Designing a minibinder against a DUF2513 domain-containing protein

Target, a DUF2513 domain-containing protein: MDMKLELDLLRELLLYVEEKADRPVSALEDITIEGWTREQIAYHVIIAAEDGLIKAIIDDVPDTEDPDIVNVAYIVNRLTGRGHEMLGVIRAPKHWRWIKAQSSKVGVATVGALFKLGQDYVKMELGLG

Starting binder: DEEADMKYLQIALFLRKGIIYAENLIKAGKGVEEAKELLKKVNEITDFLEENPDDVMEVLKKQ

In silico complex, binder last:
């Protein structure tokens, strides 16, 4: 099963965590975002944690009947500093539309490449380069 | 306290795994009544954890 990075979902996930993690020790579970499956959301929690955007703990739960099904348990605590920085460059809809257009042209498939595009747009808008 | 914070998250994760496990048993029709009772208990504990984070954290810091 080949899950892929969905840029819109990653952005919505970071926004969700920023909004819902309003305590020093928040424990977000079973995150739901309209338009996305729980499986897609769990995959993006994994990616975001691996790339240091969120503080989360994750484990597998064995499926009772089908060994090919992976059930993922996660607890999301909060955005990291890198997560806040990423959101800072992708939050605004105008920035986001430009970033997605560029991502389609160059085939962005990683969090790092997405962050770089966000930084480039901010520099362009501020006249820095 | 990072150590106590991590313990809190680990407890939450354990409870979440219990919910998923119980839901899978119900879906599979295996021990459904026992699994429903487990699910109810785990949800009650999860609610307590979420509603009383400072009290729980105080206990964890003493560990």
């Amino acid at each position: 099963m080949d899950m892929k990075l969905e840029l819109d979902l990653l952005r919505e996930l970071l926004l969700y965590v920023e909004e819902k993690a309003d305590r020093p020790v928040s424990a977000l579970e079973d995150i739901t975002i309209e338009g996305w499956t729980r499986e897609q959301i769990a995959y993006h929690v994994i990616i975001a944690a691996e790339d240091g955007l969120i503080k989360a703990i994750i484990d597998d739960v064995p499926d009772t009947e089908d060994p090919d099904i992976v059930n993922v348990a996660y607890i999301v605590n909060r955005l990291t500093g890198r997560g806040h920085e990423m959101l800072g460059v992708i939050r605004a809809p105008k920035h986001w539309r430009w970033i997605k257009a560029q991502s389609s042209k160059v085939g962005v498939a990683t969090v790092g490449a997405l962050f770089k595009l966000g930084q480039d747009y901010v520099k362009m808008e501020l006249g820095l380069g | 306290d990072e150590e106590a914070d991590m313990k809190y998250l680990q407890i939450a994760l354990f409870l979440r795994k219990g919910i998923i496990y119980a839901e899978n048993l119900i879906k599979a029709g295996k021990g459904v009544e026992e699994a429903k009772e487990l699910l109810k208990k785990v949800n009650e504990i999860t609610d307590f954890l979420e509603e009383n984070p400072d009290d729980v954290m105080e206990v964890l810091k003493k560990q």

Nothing here was measured experimentally; all structures and effects on binding were predicted by computation.

Round 1 made the change L13F in the binder's first helix, where leucine lay against target strand residues I57, A73, Y74 and I75. The variant was predicted to bind far worse than the starting design, which remained the running best. No reliable bound arrangement emerged, possibly because the rigid ring was too bulky for this hydrophobic patch.

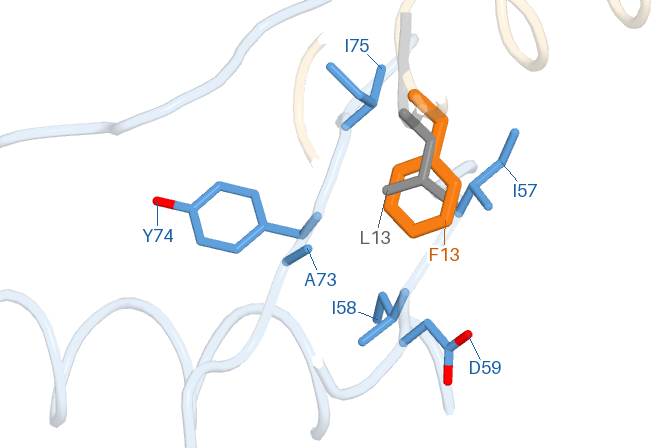
L13F is shown with the old side chain in gray, the new one in orange, and target residues including I57, A73, Y74 and I75 in blue. These views use one predicted model apiece and draw its polar contacts as dashes; the text goes by what most predictions agree on, which may be fewer bonds.

Round 2 tried Q10I, one helical turn earlier, where glutamine rested on target I57. Predicted binding was far worse, and the binder could not be placed with confidence. A hydrophobic partner for I57 looked reasonable, but isoleucine branches close to the backbone and may have fitted less easily than flexible glutamine.

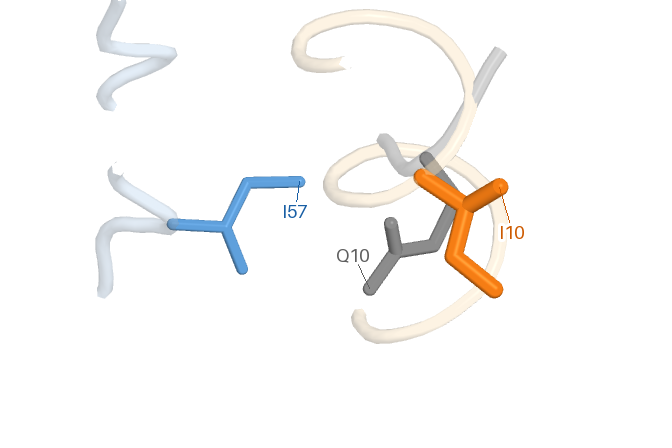
Q10I is overlaid on the earlier design's pose beside target I57.

In round 3, R16N replaced a first-helix arginine that touched target E29 and formed a salt bridge with target D30. This design was predicted to bind far worse and had no dependable pose. Asparagine's poor fit to helices may have mattered, so the lost charge was not necessarily the cause.

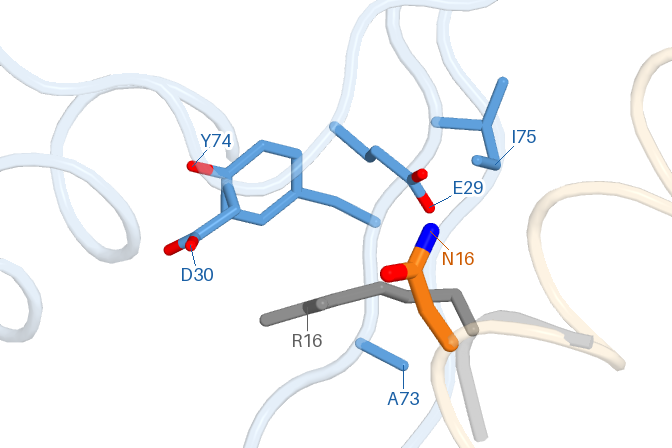
R16N is overlaid on the earlier design's pose near target E29, D30 and A73.

Round 4 combined D1N/K41M, at the binder's N terminus and in its second helix. Neither original residue touched the target consistently. The pair was predicted to bind far worse, leaving the binder's placement uncertain. The contacts did not explain this result.

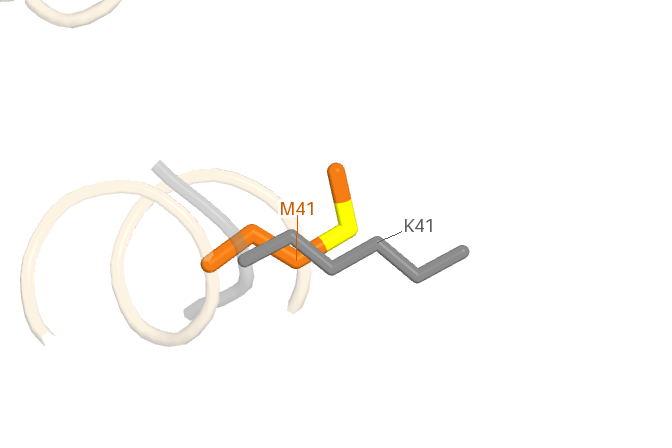
K41M is overlaid on the earlier design's pose, with no target residue near enough to draw.

Round 5 tested D1N/A12M. Binder D1 had no lasting target contact, while A12 in the first helix sat against target I75. The design was predicted to bind better and became the running best. N1 still had no steady partner, but M12 reached both A27 and I75 of the target. Salt bridges also appeared from binder E23 to target R38 and from binder K30 to target E65. Methionine plausibly covered more hydrophobic surface, although neither change was tested alone.

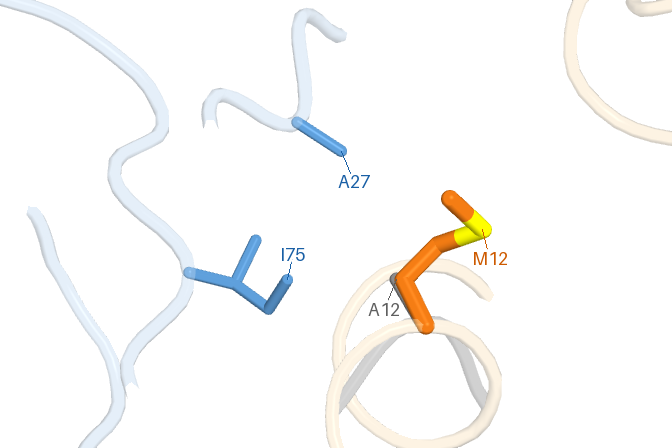
A12M is shown with target A27 and I75.

Round 6 introduced L13G, removing the side chain that met target I57, A73, Y74 and I75. The prediction was for far worse binding, with no convincing complex. Glycine probably left a gap and loosened the helix. Together with L13F, this suggested a site suited to leucine's size and shape.

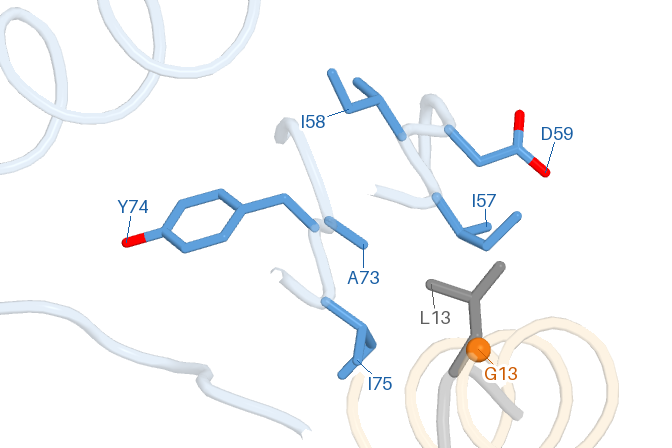
L13G is shown facing target residues including I57, A73, Y74 and I75.

Round 7 made R16K/K27E in the first helix. Binder R16 touched target E29 and A73, paired with D30 and lay near the like-charged R38; binder K27 had no regular partner. The variant was predicted to bind worse. K16 kept the salt bridge but not the packing, and binder M6 and E23 lost their contacts with target I57 and R38, respectively. The cost could have come from either change.

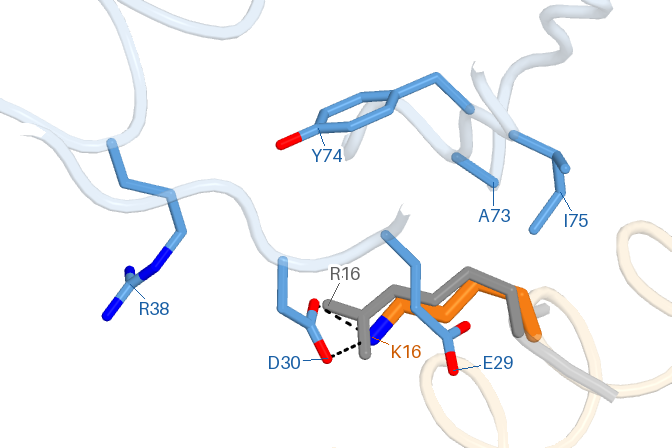
R16K is shown near target E29, D30, R38 and A73.

Round 8 altered adjacent residues with R16M/K17N. Binder R16 formed its salt bridge with target D30, while K17 paired with target D59 and leaned on V61. Binding was predicted to be far worse, and no trustworthy pose was found. Removing both positive charges opposite an acidic surface may have been costly, as may placing asparagine in the helix.

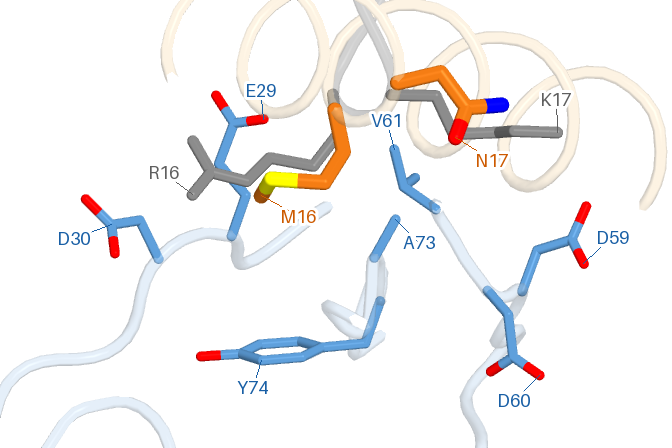
R16M/K17N is overlaid on the earlier design's pose near target E29, D30, D59 and V61.

In round 9, M12V replaced the methionine spanning target A27 and I75. The result was predicted to bind far worse, without a well-defined bound position. Shorter reach alone seemed an unlikely reason, since the starting alanine had supported an interface. Valine's branching near the backbone may have crowded the site or strained the helix.

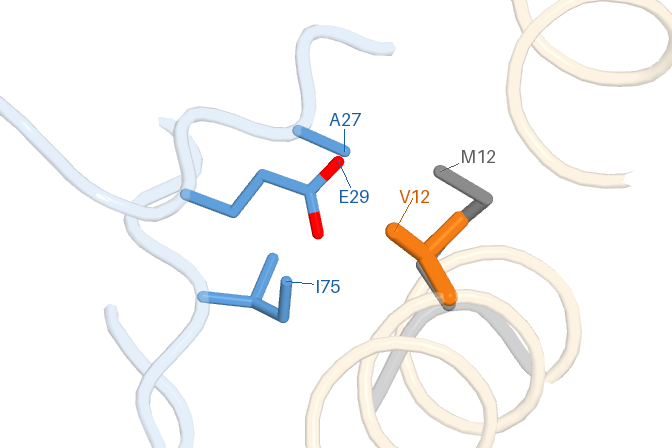
M12V is shown with target A27, E29 and I75.

Round 10 tried M6R/Y21K in the first helix, where M6 contacted target I57 and Y21 only grazed target V61. This pair was predicted to bind worse. R6 held no steady contact, K21 merely brushed target V61, P62 and T64, and the salt bridge from binder K30 to target E65 disappeared. Losing methionine's hydrophobic contact was a plausible cause, though the changes were not separated.

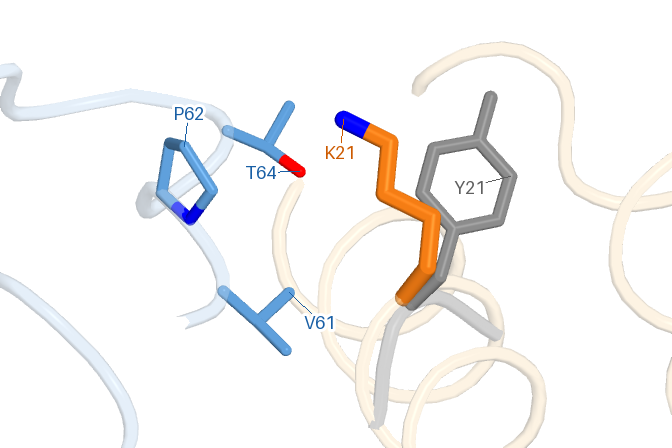
Y21K is shown with target V61, P62 and T64.

Round 11 made D5F early in the first helix, where aspartate lay against target V25. Predicted binding became worse. F5 touched target V25 and N77, and binder P53 also reached V25, but binder M6, Y8 and L9 lost contact with target I57, V25 and N77, respectively. The ring seemed to gain its place by displacing useful neighbors.

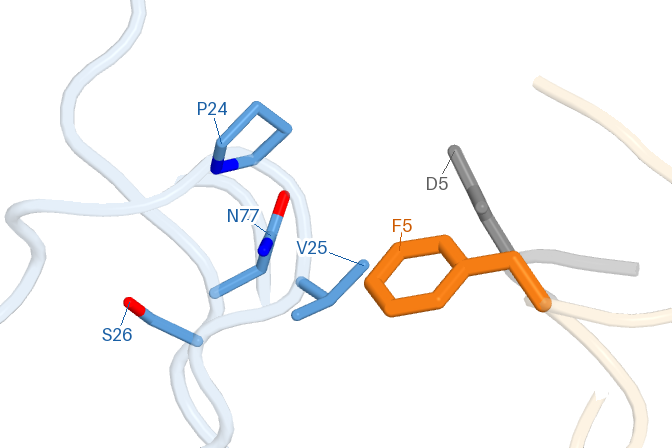
D5F is shown with target P24, V25, S26 and N77.

Round 12 tested P53Q in the second helix, where proline made only glancing contact with target R23. The variant was predicted to bind better and was carried forward as the running best. Q53 settled against target V25 and hydrogen-bonded to its backbone. Glutamine probably helped by offering a polar group to the exposed backbone of this loop, which proline's side chain cannot do.

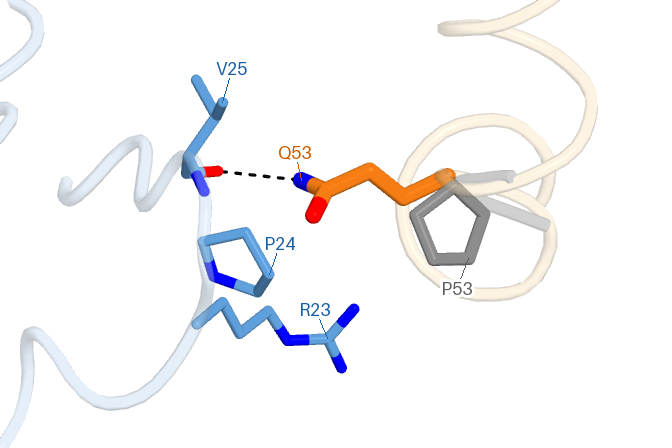
P53Q is shown with target R23, P24 and V25.

Round 13 introduced I19K at a first-helix position with no persistent target contact. With lysine there, the design was predicted to bind better, and it became the running best. K19 formed a salt bridge with target E29, and binder E50 no longer sat close to that glutamate. The likely benefit was an attraction taking the place of a repulsion.

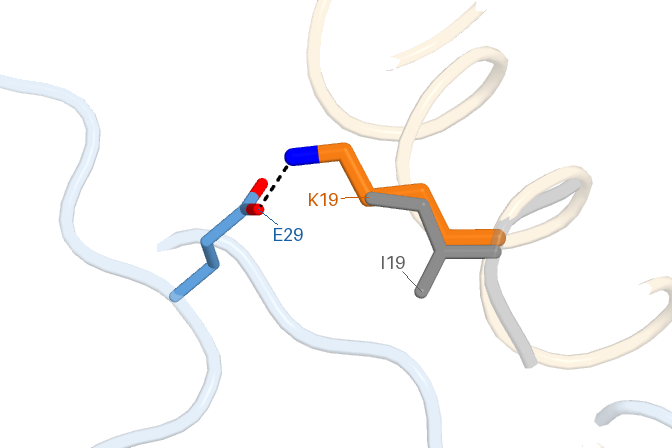
I19K is shown with target E29.

In round 14, R16A shortened the arginine that contacted target E29, D30 and A73. Predicted binding was about the same, and the running best kept R16. Alanine lost the D30 salt bridge and only skimmed target E29, Y74 and I75, while binder E23 again paired with target R38. Arginine thus appeared dispensable here, perhaps because alanine favors helices and binder K19 now engaged the same acidic loop.

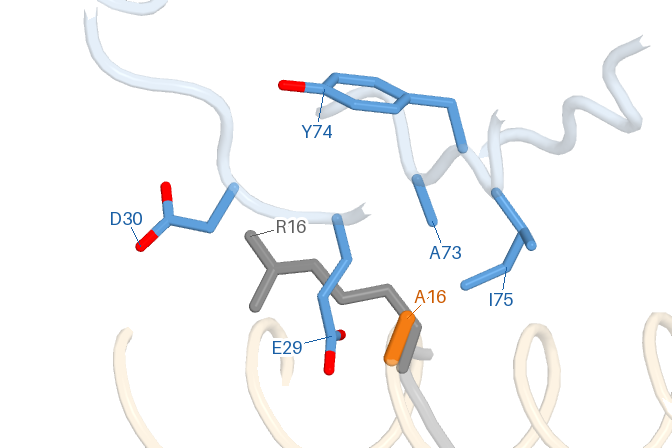
R16A is shown with target E29, D30, A73, Y74 and I75.

Round 15 made L9R in the first helix, where leucine nestled among target V25, A27, I57 and N77. The variant was predicted to bind far worse. R9 touched target I75 and hydrogen-bonded to N77 and the S26 backbone, but approached the positive K55. Binder E50 lost its backbone hydrogen bond with target R23 and again neared target E29. The new polar bonds apparently could not offset charge repulsion and the loss of leucine's fit.

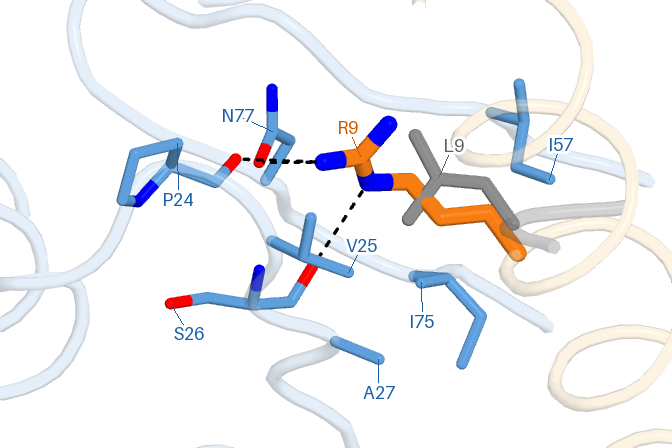
L9R is shown among target V25, S26, A27, I57, I75 and N77.

Round 16 combined K17R/K30Y. Binder K17 contacted target D59 and V61, while K30, in the binder's loop, by now only brushed target T64 and E65. The pair was predicted to bind about as well as the running best and was not retained. R17 preserved the packing and D59 salt bridge and added a hydrogen bond to the target D60 backbone; Y30 rested on target T64. These added contacts brought no evident net benefit.

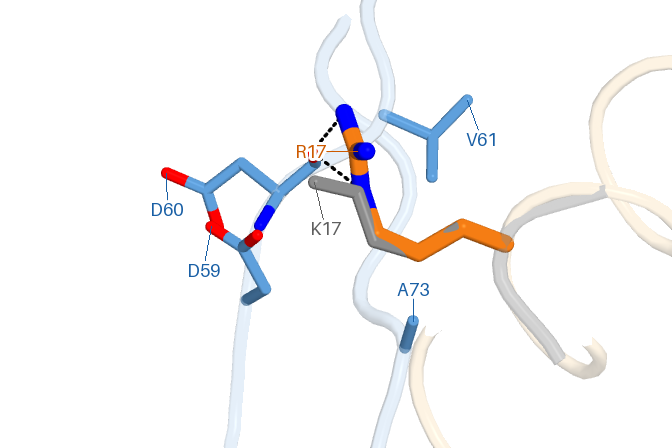
K17R is shown with target D59, D60, V61 and A73.

Round 17 tried L9E, putting an acid in place of the leucine that met target V25, A27, I57 and N77. Far worse binding was predicted. E9 formed a salt bridge with target K55 and a hydrogen bond with N77, but leucine's packing vanished, and binder M6 and Q10 left target I57. Binder E50 again lost its bond to target R23 and approached E29. Since both charges fared poorly, position 9 probably needed a hydrophobic side chain.

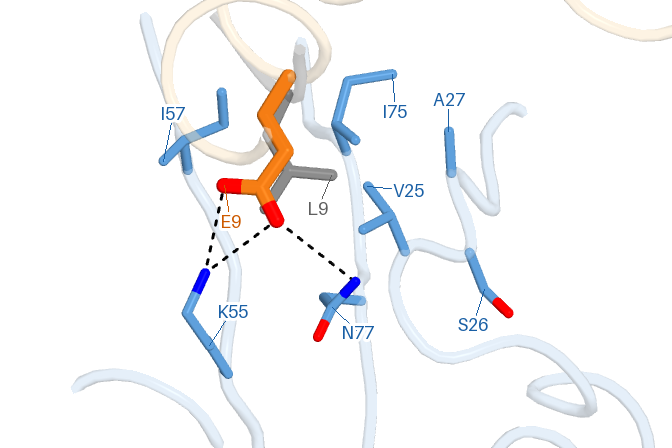
L9E is shown among target V25, A27, K55, I57 and N77.

The best design overall carried D1N/A12M/I19K/P53Q and was predicted to bind far better than the start, with a confidently modelled interface.

Its sequence was: NEEADMKYLQIMLFLRKGKIYAENLIKAGKGVEEAKELLKKVNEITDFLEENQDDVMEVLKKQ

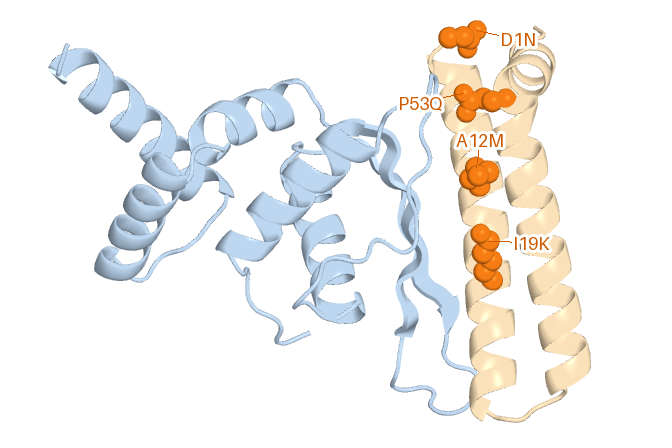
The final complex is shown with the target in pale blue, the binder in pale orange and side chains that differ from the start as orange spheres.

Overall, the predictions favored a helix laying fitted hydrophobic side chains across target V25, A27, I57, A73 and I75. Leucines at binder positions 9 and 13 formed the center, with methionine preferred over valine at 12. Binder D5, M6, Y8, Q10, I20 and M57 supplied the surrounding contacts.

Around that center, the predictions favored positive residues facing target acids: lysine at binder position 19 for E29, and lysine or arginine at 17 for D59. Position 16 accepted arginine or, with K19 present, alanine. Glutamine at 53 suited the backbone of target V25. The choices to avoid were charge at binder position 9, phenylalanine at 5 or 13, glycine at 13, asparagine at 16, and branching near the backbone at 10 or 12. Added contacts did not improve predicted binding when they came at the expense of the central packing.